The target is a DUF4873 domain-containing protein from Actinomycetes bacterium.

Target sequence: MSSYVGPAQLVLPDHTCEVEVNLHEFVDLTDALQSHWRGVVMNASFEPAEVVEVHIRIPGRGEAPASLAARRLVGNGLPPFRAS

Starting binder sequence: DKKIDFKEFKKDLEIIGKFKKIVKKLVSKFEKGEKITKKEIDEAVEEMEKALNILNEYDEKDDDPFAKFFRTIFHPSFVALDIIEKAYLKQKKN

In silico complex, binder last:
């Protein structure tokens, strides 16, 4: 079980923001080789009006795609803090 | 004197339980077709953030029964909130 609290880059379609995130990995109960991850952007300076597909990039660790709904992050597969 | 573990567990349970209760209230409103406000969503997300902090405190011990218990409460509530908030955002565009 893994988590990450700290700085990250929120990669949007047209720009990138420096953010603080709180992420948590959950292992799929029916397939232990699959995981998903959830989290929140703690210091968002804006809240998008719709669900936006983004990437979360963690310096020196990795990058993973996610859905951003207001401040909530929903990702499938490996979280960005579990590089490669 | 030596109730720190139970006292801490009770505090943590109250925090995670509050998140579940708020989401359960939103689920009920959603099922009835009642309008959910941005304020209600924001309050639920704030409580979710507190609950995530609790999960992170227990995360270092994979086989910790408290961590496993808290995760079984948290995850269904997060999934429900995800569905509700996404529905809220779609309604807002129209």
């Amino acid at each position: 079980m893994s988590s990450y609290v700290g700085p990250a880059q929120l990669v949007l379609p047209d720009h990138t923001c420096e953010v603080e995130v709180n992420l948590h990995e959950f292992v799929d109960l029916t397939d232990a080789l699959q995981s998903h991850w959830r989290g929140v952007v703690m210091n968002a300076s804006f809240e998008p009006a719709e669900v936006v597909e983004v990437h979360i990039r963690i310096p020196g660790r990795g990058e993973a795609p996610a859905s951003l709904a207001a401040r909530r992050l929903v990702g499938n597969g490996l979280p960005p803090f579990r590089a490669s | 004197d030596k109730k720190i573990d139970f006292k801490e567990f009770k505090k943590d349970l109250e925090i995670i339980g509050k998140f579940k209760k708020i989401v359960k209230k939103l689920v009920s409103k959603f099922e009835k077709g009642e309008k959910i406000t941005k304020k209600e969503i924001d309050e639920a997300v704030e409580e979710m953030e507190k609950a995530l902090n609790i999960l992170n405190e227990y995360d270092e011990k994979d086989d910790d029964p408290f961590a496993k218990f808290f995760r079984t409460i948290f995850h269904p509530s997060f999934v429900a909130l995800d569905i509700i908030e996404k529905a809220y955002l779609k309604q807002k565009k129209n």

All structures and binding outcomes described here are predicted by computer rather than measured.

## Design 1: F74I/E85V

F74I/E85V, in the binder's third helix, is predicted to strengthen binding and becomes the current lead. I74 gives up the phenylalanine's contact with target F26. V85 stays against target A69 but loses the glutamate's salt bridge to R72. In the second helix, binder V45 gains target R71, and L52 gains V40 and a backbone hydrogen bond to H24. The helices may simply seat better, though neither edit can be credited alone.

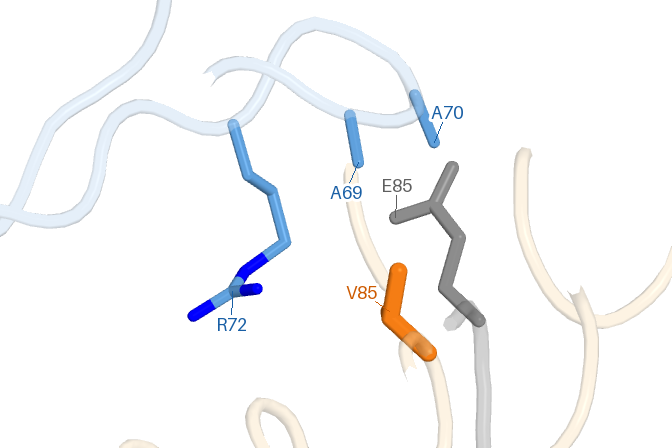
E85V is shown near target A69, A70 and R72, with the old side chain gray, the new one orange and the target's residues blue. The close-ups each come from a single predicted structure, whose polar contacts are dashed; the text goes by what most predictions agree on, which may be fewer bonds.

## Design 2: M48E

With M48E, in the second helix, the modelled interface improves, and the edit is carried forward. Methionine lies against target V40 and R72. Glutamate lets go of V40 but remains alongside R72 and forms a salt bridge with it. This charge pairing probably explains the gain, which comes even though binder L52 loses its contact with target H24.

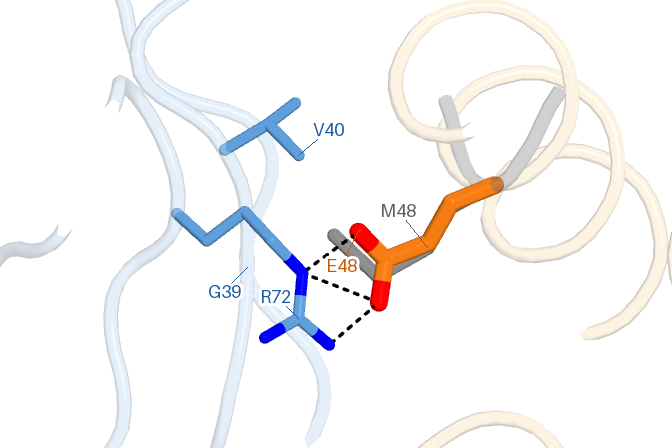
M48E is shown with target G39, V40 and R72.

## Design 3: L52Q/K93M

L52Q/K93M is a far poorer predicted binder than the current lead. Leucine rests on target G39 and V40, in a strand, whereas the polar glutamine only grazes that area. Binder E49 also loses its salt bridge to target R71. Position 93 makes little contact as either lysine or methionine, so lost nonpolar packing at 52 is the likelier cause.

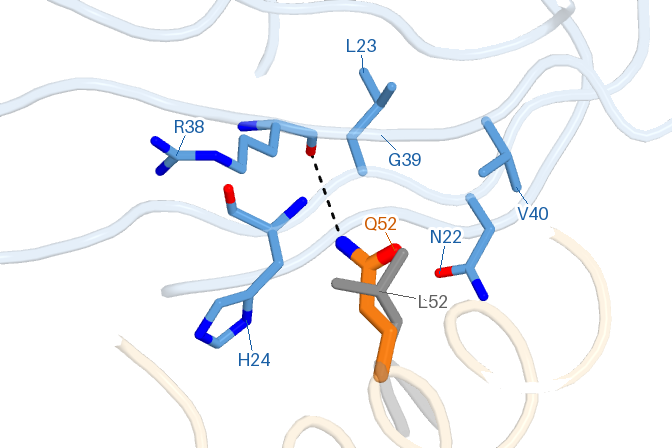
L52Q is shown with target N22, H24, R38, G39 and V40.

## Design 4: L52A/N53D

Predicted affinity is lower with L52A/N53D. The short alanine touches target H24 but no longer covers G39 and V40. D53 keeps the asparagine's hydrogen bond to target N22 and adds a bond to H24, while binder N56 loses its bond to N22. The rearranged polar contacts apparently cannot make up for the missing leucine.

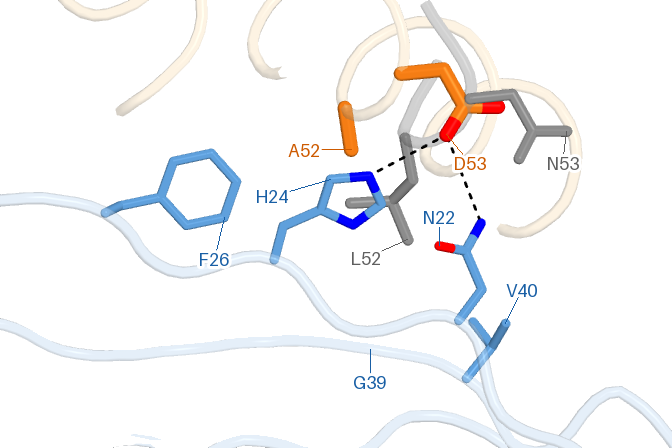
L52A/N53D is shown with target N22, H24, F26, G39 and V40.

## Design 5: L55D/L89K

L55D/L89K is predicted to weaken binding. Binder L55 lies across target H24 and F26, and aspartate hydrogen-bonds to H24 but leaves F26. At the end of the third helix, K89 retains the leucine's contacts with target V51 and A69, adding a salt bridge to E47 and a hydrogen bond to the P48 backbone. The cost of stripping water from these new charges may outweigh the bonds they form.

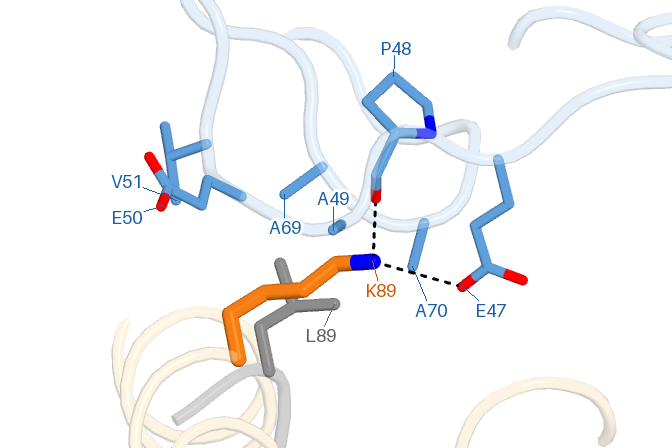
L89K is shown with target E47, P48, A49, E50, V51 and A69.

## Design 6: L81E/K86N

Predicted binding is about the same with L81E/K86N, and the current lead stays. E81 lies against target R72, as leucine does, and adds a salt bridge. Position 86 only brushes target V51 with either side chain. Since R72 already pairs with binder E48, a further acidic partner may have little to offer.

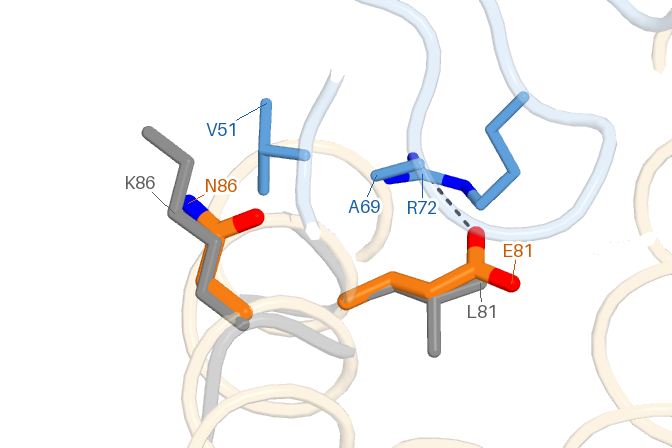
L81E/K86N is shown with target V51, A69 and R72.

## Design 7: E48R/E49R

The modelled interface deteriorates sharply with E48R/E49R, and the binder cannot be placed reliably on the target. In the current lead, binder E48 and E49 form salt bridges with target R72 and R71, respectively. Reversing both charges would set arginines against arginines, making repulsion the probable cause.

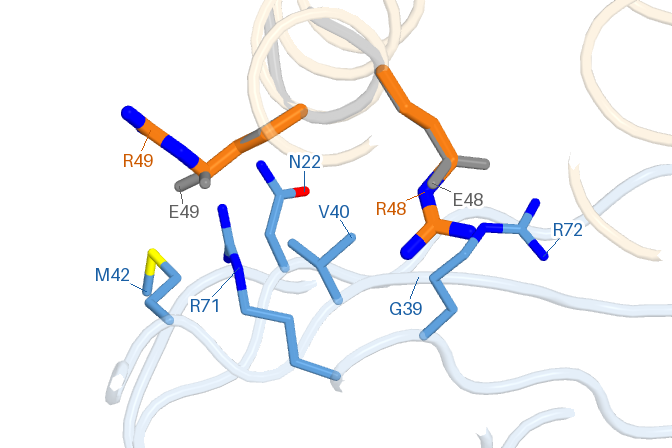
E48R/E49R is laid onto the earlier design's pose, near target V40, M42, R71 and R72.

## Design 8: L52Y/L89V

L52Y/L89V gives weaker predicted binding. Tyrosine spreads over target H24, F26, R38 and G39 but leaves V40, and binder E49 loses its bridge to target R71. The shorter V89 keeps target E50 while losing V51 and A69. Either edit could be responsible, as the ring may be too bulky for its site and the valine too short for its own.

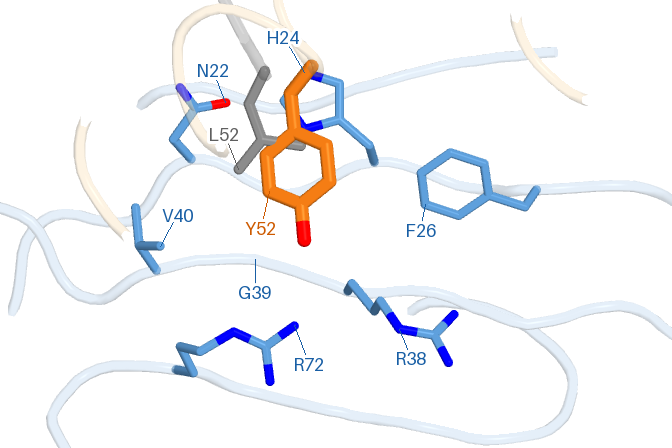
L52Y is shown with target H24, F26, R38, G39 and V40.

## Design 9: L55F/L89E

L55F/L89E leaves predicted affinity essentially unchanged and is not kept. Phenylalanine covers target H24 and F26 just as leucine does. E89 loses target A69 but still touches E50 and V51, and binder K92 gains a hydrogen bond to the backbone of target A49. Position 89 thus appears able to carry a charge, which points tentatively to L55D as the problem in design 5.

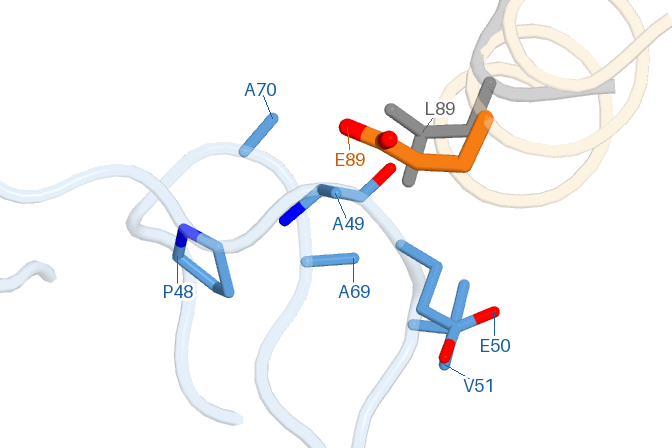
L89E is shown with target A49, E50, V51 and A69.

## Design 10: E48K

E48K alone makes a much poorer predicted binder, with no dependable binding geometry. Lysine removes the salt bridge to target R72 and would put a positive charge beside it. Methionine, glutamate and lysine have now been compared at this position through single edits, and the results fit an electrostatic reading: neutral is tolerated, negative is preferred and positive is disruptive.

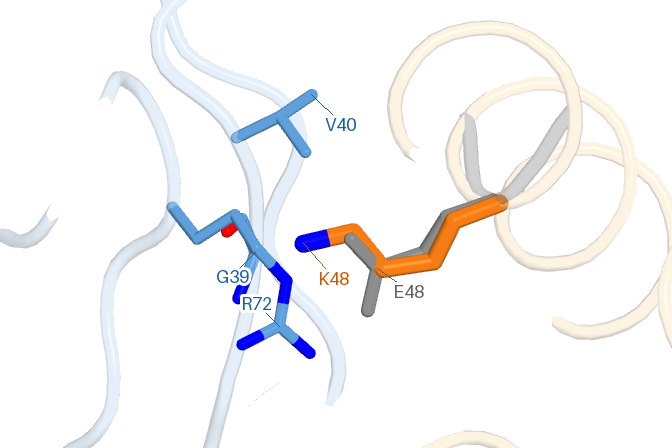
E48K is laid onto the earlier design's pose, beside target G39, V40 and R72.

## Design 11: E49S/N56R

Predicted binding is stronger with E49S/N56R, which becomes the current lead. Serine gives up the glutamate's contacts with target V40, M42 and R71, and instead hydrogen-bonds to N22 through both side chain and backbone. R56 keeps the asparagine's contacts with target S3 and N22, drops the bond to H24 and extends to V5.

Binder D42 takes over the salt bridge to target R71, while binder V45 and E48 gain contact with V40. The small serine may let the helix settle closer while arginine covers more of the strands, but their contributions are not separated.

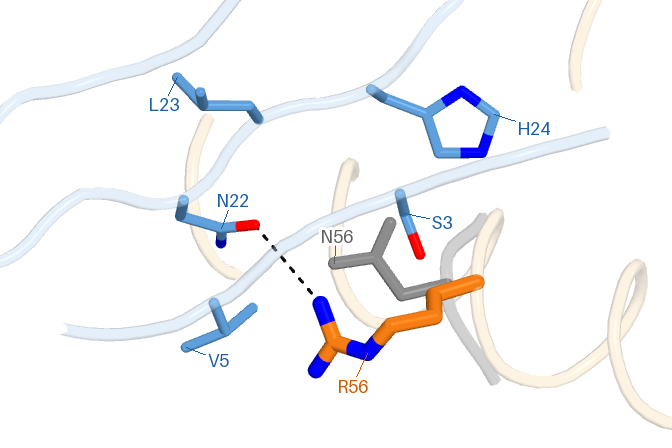
N56R is shown with target S3, V5, N22 and H24.

## Design 12: V45T/L55I

The modelled interface holds about level with V45T/L55I, and neither edit is adopted. Threonine retains the valine's contacts with target V40 and R71 but not R72. Isoleucine lies over target H24 and F26 as leucine does. Both replacements are close in size to the originals, which probably explains the tolerance.

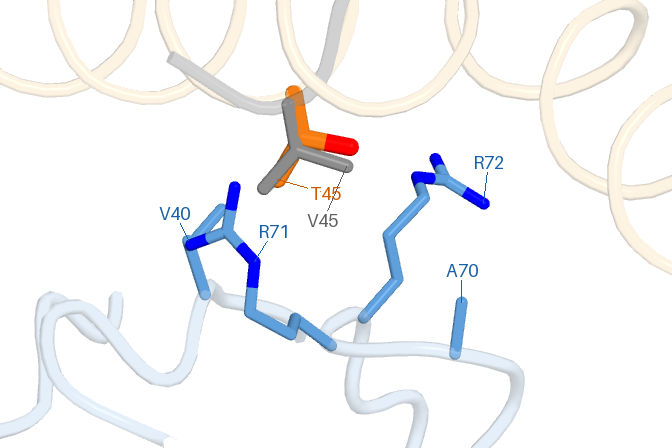
V45T is shown with target V40, A70, R71 and R72.

## Design 13: K38Q/L52V

Predicted affinity is far lower with K38Q/L52V. Q38, early in the second helix, stays against target E47 and hydrogen-bonds to it. V52 loses the leucine's contacts with target N22 and G39, touching H24 instead, and binder V45, E48 and L55 each lose some packing. K38Q cannot be excluded, but the pattern suggests that nonpolar character is not enough at 52 without leucine's length and shape.

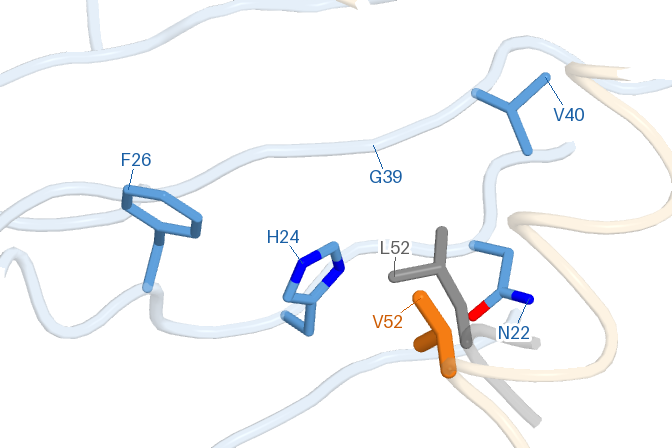
L52V is shown with target N22, H24, G39 and V40.

## Design 14: L55M/R56E

L55M/R56E is predicted to weaken binding greatly. Methionine keeps target F26 but slips off H24. E56 hydrogen-bonds to target S3 yet loses the arginine's contact with V5 and its bond to N22, and binder L52 also leaves N22. Since position 55 has accepted other large nonpolar residues, R56E is the stronger suspect, although it is not tested alone.

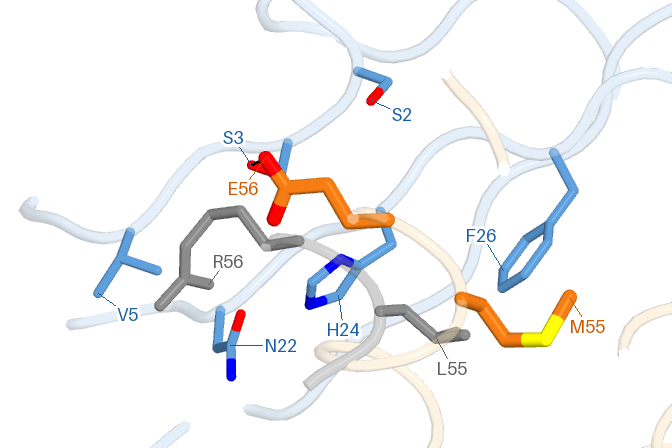
L55M/R56E is shown with target S3, V5, N22, H24 and F26.

## Design 15: V85A/K93E

V85A/K93E is a comparable predicted binder and does not displace the current lead. Alanine still reaches target A69, and binder L81 gains a backbone hydrogen bond to target R72. E93 replaces a salt bridge to target E50 with a pair of like charges. Any penalty may be small because 93 sits at the binder's tip, or it may be offset by the gains elsewhere.

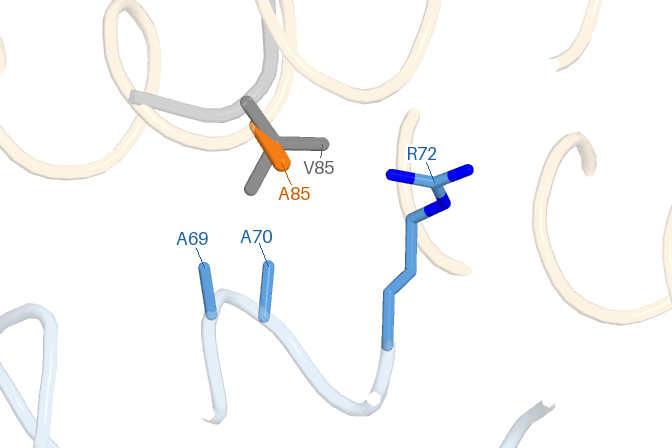
V85A is shown with target A69, A70 and R72.

## Design 16: S49A/D82N

With S49A/D82N, the modelled interface deteriorates. Alanine at binder position 49 keeps the backbone hydrogen bond to target N22 but lacks the hydroxyl for the side-chain bond. In the third helix, the neutral N82 loses the aspartate's salt bridges to target R38 and R72 and only skims R72 and V74. Both edits remove polar interactions, so either could account for the decline.

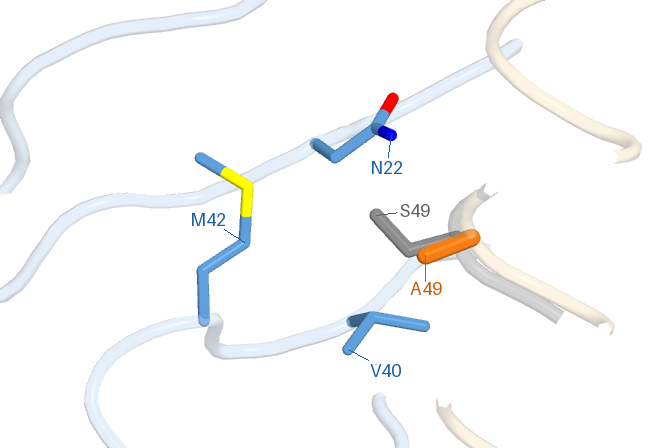
S49A is shown with target N22, V40 and M42.

## Design 17: V45T

V45T alone has no clear effect on predicted binding and is not retained. As in design 12, threonine touches target V40 and R71 but loses R72, and here binder S49 gains contact with V40. A small branched side chain seems to suffice at 45, with or without a hydroxyl.

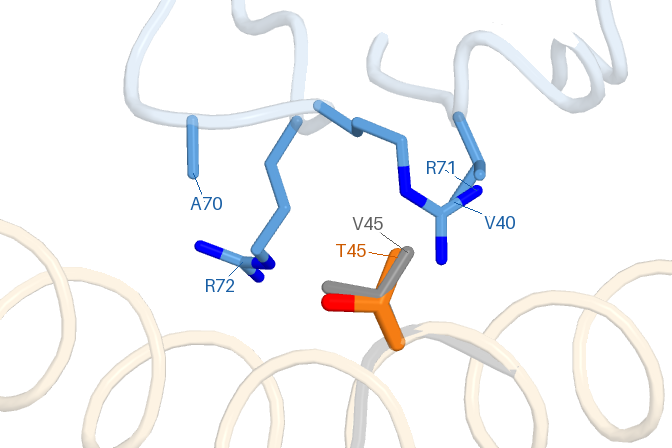
V45T is shown beside target V40, A70, R71 and R72.

## Design 18: E48K/L55K

Predicted binding is far weaker with E48K/L55K, and no trustworthy placement of the binder emerges. The edits replace the glutamate that pairs with target R72 and the leucine that covers H24 and F26. E48K has this effect by itself in design 10, so the result says little about lysine at 55.

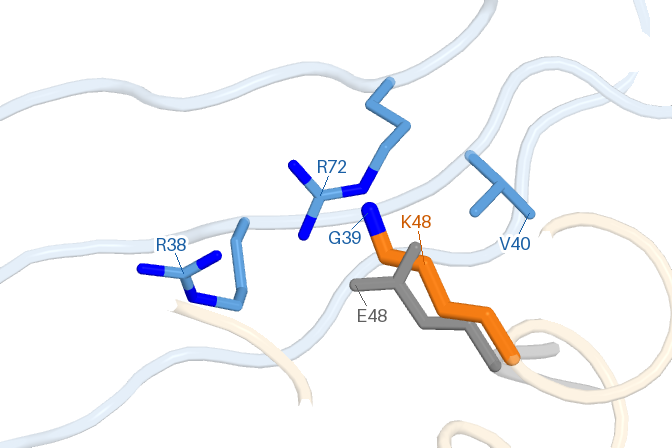
E48K is laid onto the earlier design's pose, near target R38, G39, V40 and R72.

## What the predictions favor

Design 11 is the best overall and carries M48E/E49S/N56R/F74I/E85V. It is a far better predicted binder than the starting design, and its interface is modelled with confidence.

Final binder sequence: DKKIDFKEFKKDLEIIGKFKKIVKKLVSKFEKGEKITKKEIDEAVEEESKALNILREYDEKDDDPFAKFFRTIIHPSFVALDIIVKAYLKQKKN

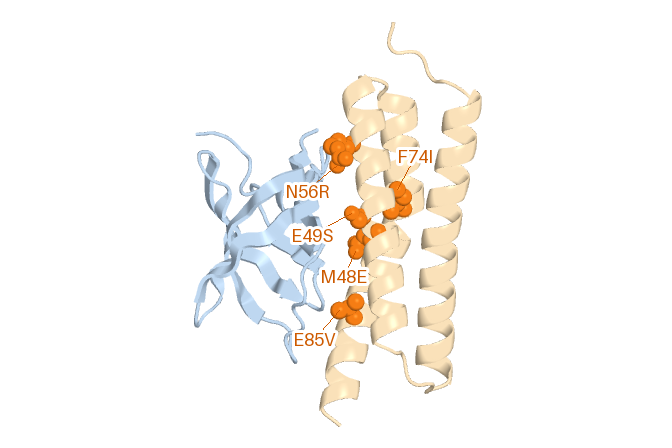
The whole final complex is shown with the target pale blue, the binder pale orange and the side chains that differ from the start as orange spheres.

The predictions favor acidic side chains facing the target's arginines. The clearest case is binder E48 against target R72, the only gain traced to a single edit. Binder D82 bridges target R38 and R72, while binder D42 and E46 pair with target R71. A further acid at 81, tested together with K86N, brings no evident benefit.

Along the target's strands, the binder's second helix does best with leucine at 52, against N22 and G39. Every replacement tried there lowers predicted affinity, though always alongside another edit. Position 55 suits leucine, isoleucine or phenylalanine over target H24 and F26. Serine at 49 and arginine at 56 are favored as a pair, joining binder N53 in hydrogen-bonding to target N22, with the arginine also reaching S3 and V5.

Other binder positions are more permissive: 45 takes valine or threonine, 85 takes valine or alanine against target A69, and 89 and 93 appear to tolerate glutamate. Above all, the predictions argue against a positive charge at 48. On the less direct evidence of paired edits, they also discourage replacing L52, placing an acid at 55 or 56, and removing the S49 hydroxyl together with the D82 charge.